An asparagine sits in a loop just past the end of a short, acidic helix, offering both its side chain and its backbone for hydrogen bonds. It is our landmark on the target, acyl-CoA binding protein 4, and our binder is an antibody Fv. Every structure and binding effect we discuss comes from a model, and none has been measured in an experiment.

Here is the target: MVSFEEAAELAKNFSKKPTDSEFLEFYGLFKQATVGDVNIDKPGILDLKKKAMYEAWNAHKGLSKDAAKEAYVKVYEKYAPKYA

And here is the starting design: VH: EVQLLESGGGLVQPGGSLRLSCAASGFTVKDSSMSWVRQAPGKGLEWVSSIDRMYGDIYYADSVKGRFTISRDNSKNTLYLQMNSLRAEDTAVYYCARFDPRLRSSDSKNYVWGQGTTVTVSS VL: QAVLTQPASLSASPGASASLTCTLRSGISVGDFSIYWYQQKPGSPPQYLLRYYSDSNKQQGSGVPSRFSGSKDASANAGILLISGLQSEDEADYYCMILHNTRYVFGGGTKLTVL

The two are predicted to dock like this:
């Protein structure tokens, strides 16, 4: 079982690229774990990539940083066999 | 085989600009995590900036944020560092580096440094 | 408070061992990080030596002799680079590095003198 810090380093450097949906699963939890609740303005509707990233992060609003770290490690463990 | 070659260093006045280049061979910059690291004369290593491989996330040291811009040109397999509003404390050898730690890789080509290019900021 | 602290210098005799420490500041734990080690000789860029997270999660750099090894001292909150069987060519500066909050952080470096 690896720490959040190790999992984050490894997930950013997977040998294969995750799907967009899988990336957003990591991204949302990573931002909640490192920053906390979303702290940026909602992007405009024409920037679909930024909007999806905002929504993935905002979905975890209220989750503590420690809880987000634990959830991130579980997502890493879920995908590591496929991508590591 | 895996090589990084920096260029674009030189002497500039405070407030000036320089663009550093890092030509890569033996691997694809687009698919790698790449970094700039600098070393002031007689001092230690200081991380400057990185671009991550997957979605191109970009990070900067606080000391350069807002003044430096990392970028890449995938058609030329080249990493860049645009340095604006240069200060005396930016004087250093600037290294291009591949920091690409993969969990199951034993290939040391994931941790390669260039030879460096010297930037001198002086009146 | 620096994130990583290394002693400025260390001396050891040929054939002996040197134990180079890389201490993390309070508030972060060495057990959570991969510790990267680099060697730099005068006039040359740094060269990757090894990474250590745990005995089952580590990597030796290509061509790096097995007399270089990594470990951790949890009670000191420190990463350790052990160099056994010291040779004159091991005289160099040694840097540790971690990835902390999306940023690579280097220690200040240790100058190893082989007397």

Numbering runs sequentially along each chain, without an antibody numbering scheme. Binder residues carry VH or VL, and bare residue names belong to the target.

Our asparagine is N13. At the start, VH S33 hydrogen-bonds to it, and VH P101 and VH R102 rest against it. CDR-H2 follows the target from F14 to P18 and reaches F23, while VL meets the acidic E6 and E9. Each trial modifies the best design so far, which we call the parent sequence.

## Trial 1: VH position 104

We begin with VH R104I, which is predicted to bind far more weakly. The CDR-H3 arginine lies against A84, the target's last residue. With isoleucine, the model finds no reliable placement for the antibody, so we have no new contacts to explain the loss. We keep the parent sequence.

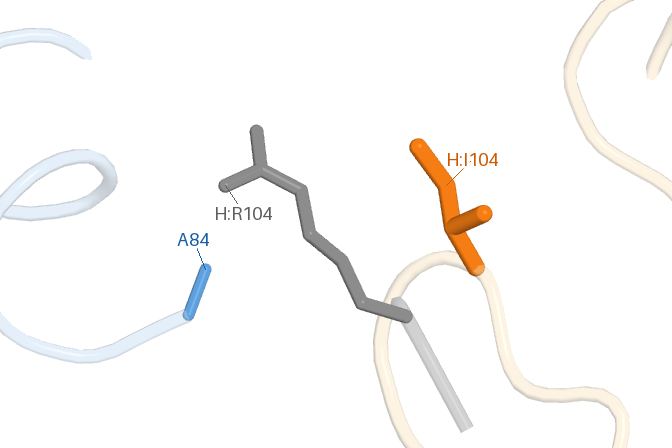
VH R104I is overlaid on the parent pose near A84, with the old side chain gray, the new one orange and the target blue. Only one of the repeated predictions is pictured each time, with dashes for its possible hydrogen bonds; the text counts only contacts that most of the models share.

## Trial 2: CDR-H2 and CDR-H3 together

With VH R53K, VH M54R, VH D100N and VH R104G, predicted binding is about the same. The lysine keeps a hydrogen bond to the F14 backbone but loses the one to S15, and VH position 54 trades K17 and P18 for F23. VH position 100 still grazes N13, and glycine gives up A84. That suggests losing A84 does not by itself explain the first trial. Nothing carries forward.

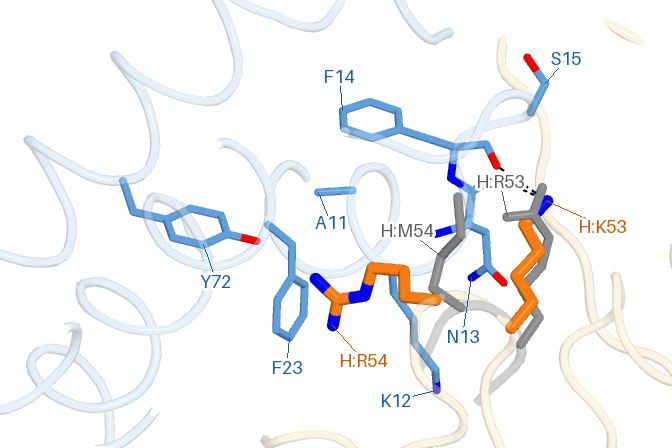
VH M54R and VH R53K appear beside N13, F14, S15 and F23.

## Trial 3: Around the asparagine

Next come VH R53G, VH P101E, VH R102G and VH L103K, and the variant is predicted to bind much more weakly. The original residues touch E9, L10 and the loop from N13 to S15, whereas the variant has no dependable pose. Added flexibility or an acid near E9 could be responsible, but we cannot separate them. The parent sequence stays.

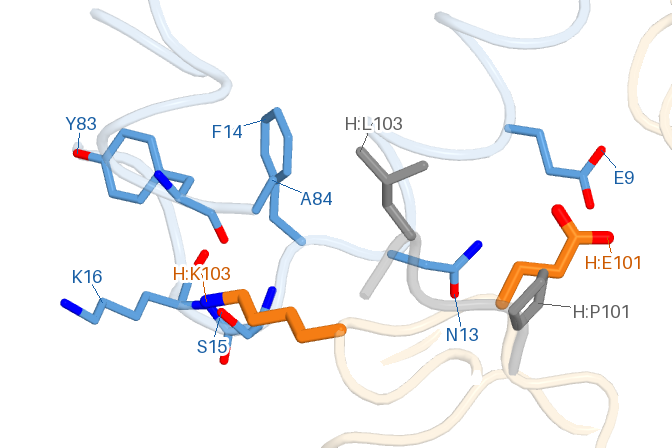
VH P101E and VH L103K are overlaid on the parent pose near E9, N13 and Y83.

## Trial 4: VH position 54

VH M54F is predicted to bind more tightly. Methionine lies against K17 and P18, while phenylalanine reaches A11, K12, P18 and F23. Its broad, rigid ring probably fills this largely nonpolar patch better. The neighbours adjust too: VH R53 gains a backbone partner in K12 and loses F14, VH S33 releases N13, and VL T102 gains T34. This becomes the parent sequence.

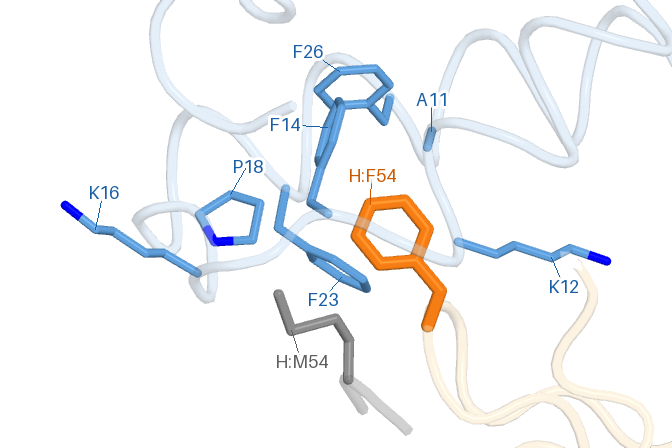
VH M54F is shown among A11, K12, P18, F23 and F26.

## Trial 5: VL position 99

VL L99I leaves predicted binding essentially unchanged. Both isomers pack against E9 from CDR-L3, so the position of the branch seems to matter little. VL Y53 adds a hydrogen bond to S3 without evident benefit, and we keep leucine.

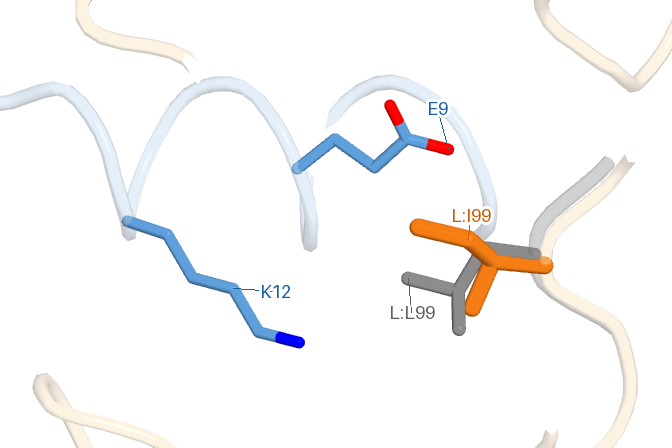
VL L99I is shown beside E9 and K12.

## Trial 6: VH position 102

With VH R102Q, the design is predicted to bind far more weakly. Arginine packs against N13 and hydrogen-bonds to it through its own backbone. Glutamine bonds to the N13 backbone and touches N13 and S15, so the local contacts hardly explain the loss. Farther off, the salt bridge from VH D52 to K12 disappears and VL T102 leaves T34, which may reflect a shifted pose. Arginine stays.

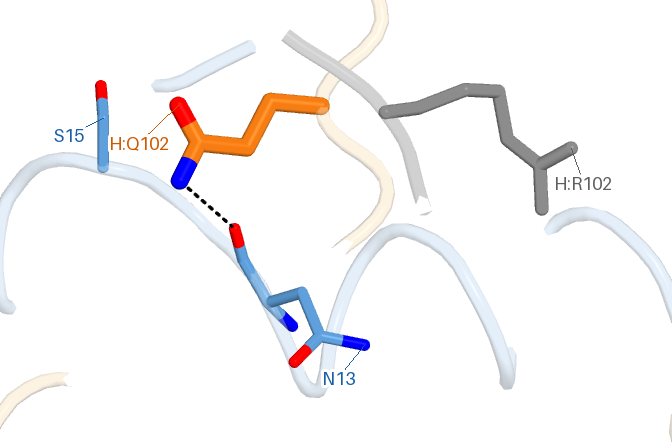
VH R102Q appears near N13 and S15, with the parent binder overlaid on the new pose.

## Trial 7: Changes in both chains

We combine VH D52E, VH Y55F, VH R102P and VL F33I, and the result is predicted to bind much more weakly. In the parent sequence, VH D52 pairs with K12, VH R102 holds N13 and VL F33 touches E5. VH Y55 sits among F23, F26, Y27 and F30 and hydrogen-bonds to Y72. The variant has no trustworthy pose. Losing the tyrosine hydroxyl, or a backbone NH to proline, might contribute. We keep none of these changes.

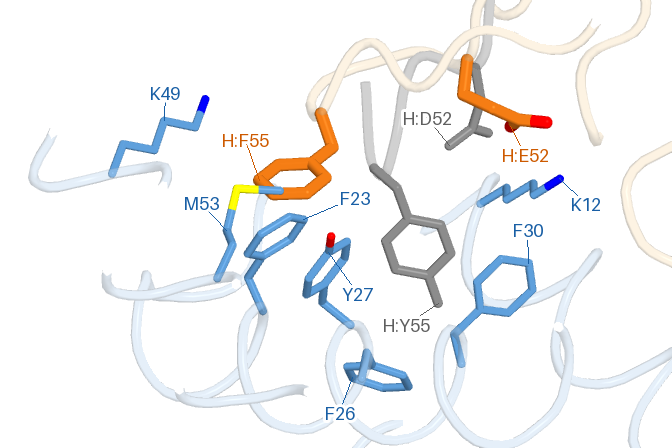
VH Y55F and VH D52E are overlaid on the parent pose near K12, F23, Y27 and F30.

## Trial 8: VH position 53

VH R53L is predicted to bind far more weakly. Arginine hydrogen-bonds to N13 and the K12 backbone, and with leucine the model cannot settle on a pose. A leucine side chain donates no hydrogen bonds, so we infer that this spot prefers a long polar donor, consistent with the lysine tolerated earlier. The parent sequence stands.

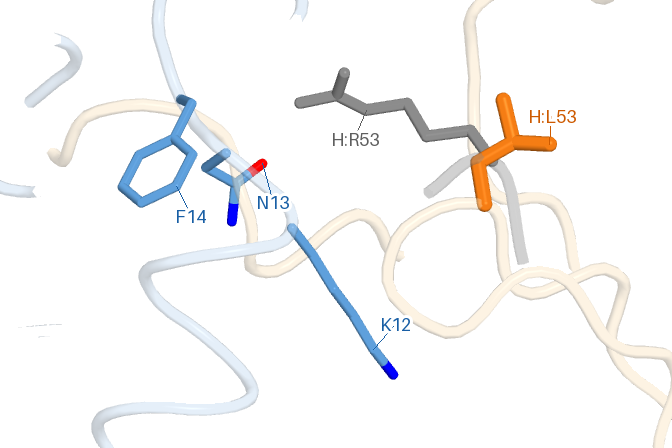
VH R53L is overlaid on the parent pose beside K12, N13 and F14.

## Trial 9: VH position 54 with CDR-H3

Together, VH F54M, VH D100P, VH R102T and VH S105G give a design predicted to bind much more weakly. Methionine keeps A11 and K12 but exchanges P18 and F23 for F26. Threonine only brushes N13, losing the hydrogen bond, while VH positions 100 and 105 make little or no contact before or after. VL T102 also leaves F30. Several losses may add up, and we discard the set.

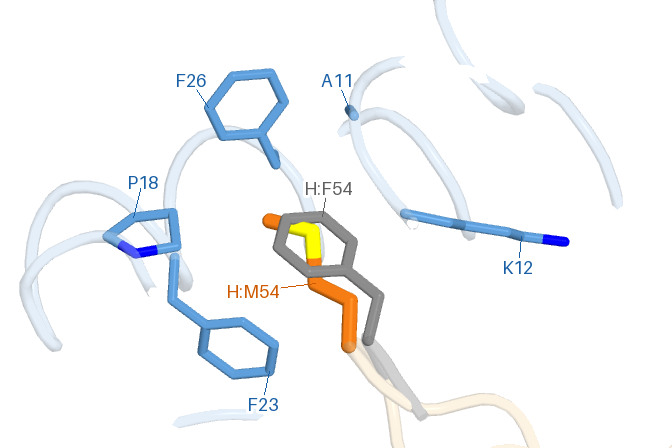
VH F54M is shown among A11, K12, P18, F23 and F26.

## Trial 10: Aromatic exchanges with CDR-H3

Now take VH Y55F, VH D100P, VH R102L and VL F33Y: this variant is predicted to bind far more weakly. The ring at VH position 55 loses Y72, F26, Y27 and F30, touching just F23 and K49. Leucine meets N13 without the hydrogen bond, and the other changed positions keep their contacts. The hydroxyl may help seat the ring, though this trial does not isolate it. We stay with the parent sequence.

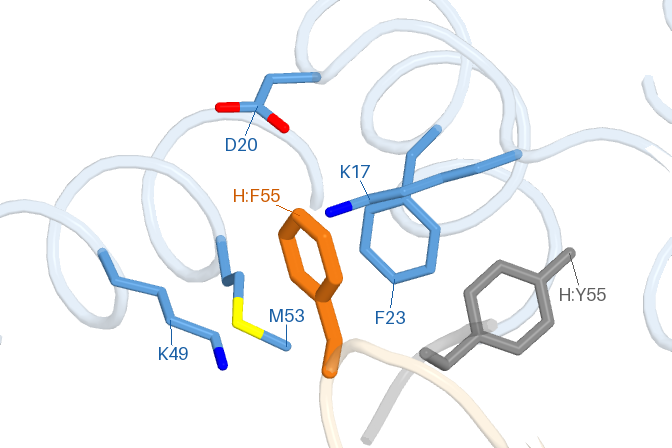
VH Y55F appears near F23 and K49, with the parent binder overlaid on the new pose.

## Trial 11: VL position 102

VL T102S is predicted to bind more weakly. Threonine in CDR-L3 rests against F30 and T34, whereas serine only grazes F30, and VH Y55 also loses F26. The side chains differ by one methyl group, which probably supplies the packing at this edge. We keep threonine.

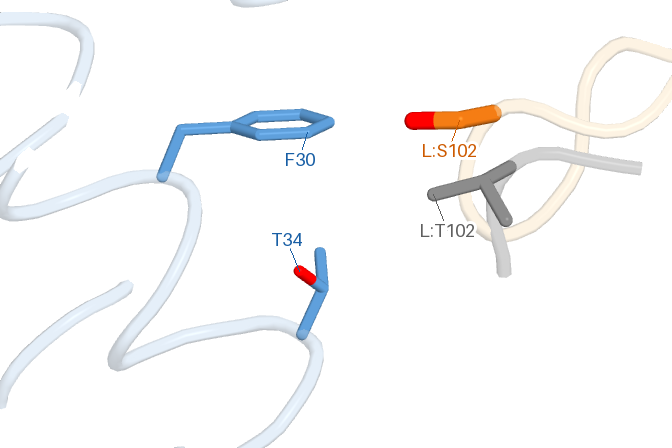
VL T102S is shown beside F30 and T34.

## Trial 12: Lysines and a methionine

With VH R53K, VH F54M and VH R102K, the design is predicted to bind more weakly. VH K53 finds backbone hydrogen bonds at N13 and F14, but VH K102 scarcely reaches N13. Methionine loses A11, VH Y55 loses Y27 and F30, and VL T102 loses T34. New hydrogen bonds elsewhere, to N13 and A84, apparently fail to compensate. The parent sequence remains.

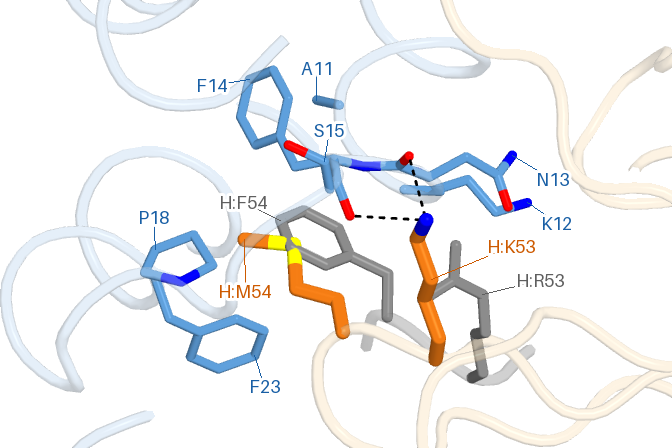
VH F54M and VH R53K appear beside K12, N13, F14, P18 and F23.

## Trial 13: Charged side chains in VH

We try VH G56E, VH D57E, VH L103R and VH S105K, and the design is predicted to bind more tightly. VH E56 forms a salt bridge to K49 where glycine had no lasting contact. VH E57 keeps the bridge to K31 and adds a hydrogen bond to Y27, plausibly through its longer reach. VH position 103 goes from grazing N13 to packing against L10, while VH position 105 still has no steady partner.

Meanwhile, VH Y55 shifts from F23, F26 and Y27 toward A8 and Y72. Matching acids to the target's lysines is a likely contributor, but the credit belongs to the set. All four changes enter the parent sequence.

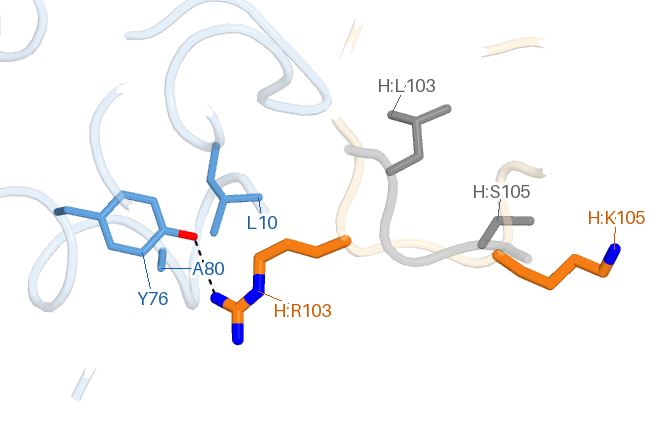
VH L103R and VH S105K appear with L10, Y76 and A80, with the parent binder overlaid on the new pose.

## Trial 14: CDR-H1, CDR-H3 and CDR-L2

The variant carrying VH S33N, VH R104G and VL N57L is predicted to bind more tightly. Where serine only brushes K12, asparagine packs against it and hydrogen-bonds to its backbone. Glycine sheds faint contacts with S15, Y83 and A84, and leucine gives up a hydrogen bond to E6. Nearby, VH R53 gains a bond to N13, and VH F54 and VH Y55 add packing against F23 and A8, respectively. A closer fit around K12 may outweigh the losses, and we carry all three changes forward.

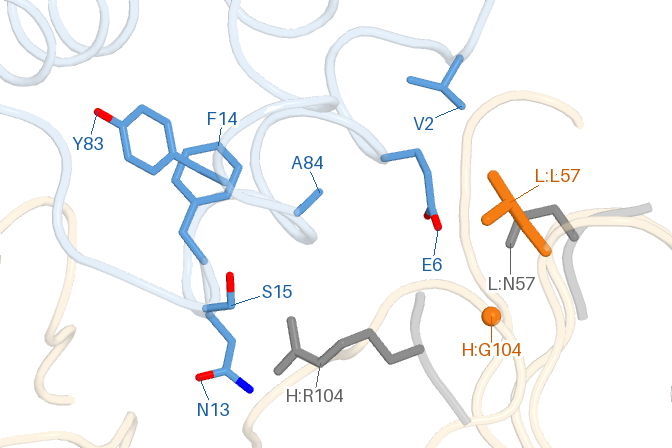
VH R104G and VL N57L are shown with V2, E6, S15, Y83 and A84.

## Trial 15: Rings out and rings in

VH F54L, VH Y55K, VH R103F and VL Y53F yield a design predicted to bind far more weakly. Leucine retains only K12 and F14 from the phenylalanine's broad patch, and lysine leaves A8, K12, F30 and Y72 for F23. Both new phenylalanines make packing contacts, but VH position 103 loses its hydrogen bond to Y76 and VL position 53 its bond to the S3 backbone. The K49 salt bridge goes too. Losing the CDR-H2 rings is one plausible cause, and we keep the parent sequence.

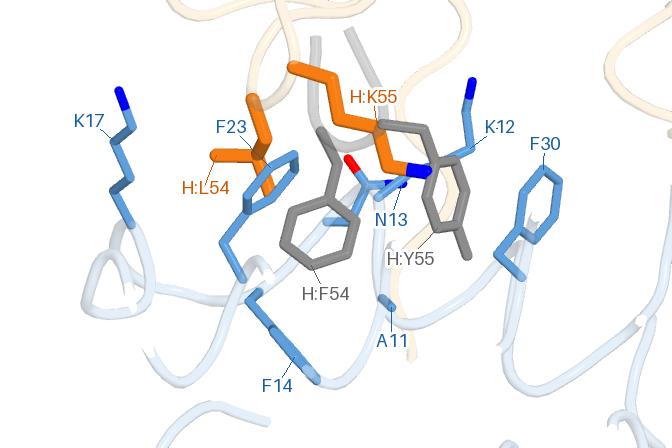
VH F54L and VH Y55K appear among K12, F14, F23 and F30.

## Trial 16: Prolines, arginine and histidine

With VH F54R, VH Y55P, VH R102P and VL L99H, the design is predicted to bind much more weakly. Arginine leaves the nonpolar patch for K17, and VH P55 touches F23, Y27 and M53 without tyrosine's hydrogen bonds. VH position 102 loses its already faint contacts. Histidine adds a hydrogen bond to E9, but bonds to the K12 backbone and the K49 salt bridge vanish, suggesting that CDR-H2 has been unseated. The parent sequence stays.

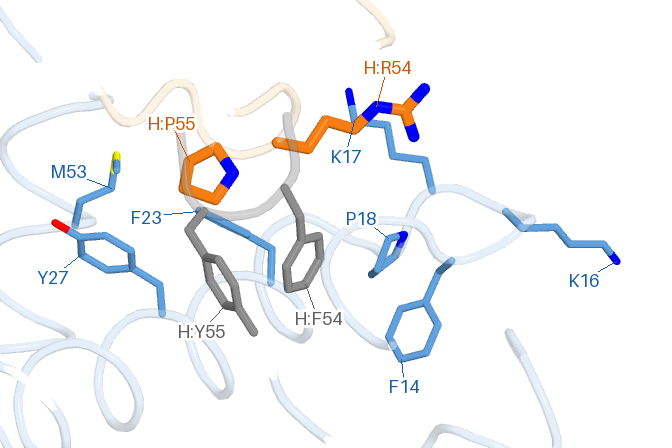
VH Y55P and VH F54R appear near K17, F23, Y27 and M53.

## What this target asks of a binder

Our best design comes from trial 14 and is predicted to bind far more tightly than the start, with a confidently modelled interface. It carries VH S33N, VH M54F, VH G56E, VH D57E, VH L103R, VH R104G, VH S105K and VL N57L.

Here is its sequence: VH: EVQLLESGGGLVQPGGSLRLSCAASGFTVKDSNMSWVRQAPGKGLEWVSSIDRFYEEIYYADSVKGRFTISRDNSKNTLYLQMNSLRAEDTAVYYCARFDPRRGKSDSKNYVWGQGTTVTVSS VL: QAVLTQPASLSASPGASASLTCTLRSGISVGDFSIYWYQQKPGSPPQYLLRYYSDSLKQQGSGVPSRFSGSKDASANAGILLISGLQSEDEADYYCMILHNTRYVFGGGTKLTVL

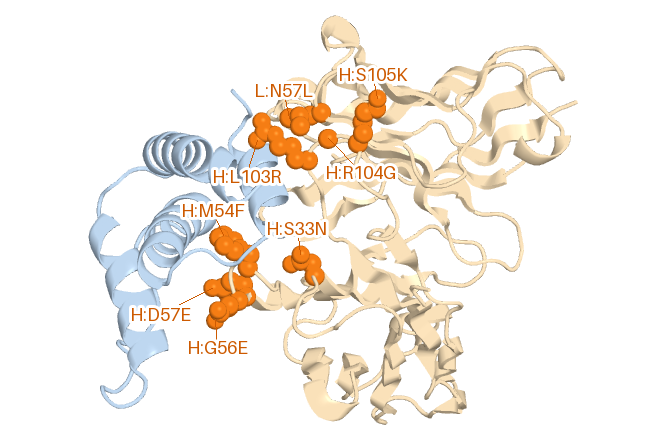
The final complex shows the target in pale blue and the binder in pale orange, with side chains that differ from the start as orange spheres.

The predictions favor an aromatic pair in CDR-H2. VH F54, supported by a single change, covers the patch around A11, P18 and F23, while VH Y55 offers a ring to F30 and hydrogen bonds to A8 and Y72. Around K12 and N13 they favor polar partners: an amide at VH position 33, an acid at VH position 52 and a long donor at VH position 53. Glutamates at VH positions 56 and 57 meet K49 and K31. Of these polar positions, only VH position 53 is tested alone.

On the VL side, the favored design keeps VL S34 and VL R51 against E6, VL Y36 against E9, and the methyl-bearing VL T102 against T34. Leucine and isoleucine serve about equally at VL position 99.

The predictions discourage stripping out the CDR-H2 rings, and they disfavor leucine at VH position 53, glutamine at VH position 102 and isoleucine at VH position 104, where glycine is accepted. The contacts explain those last two poorly, so even a residue that touches this target lightly may not be free to change.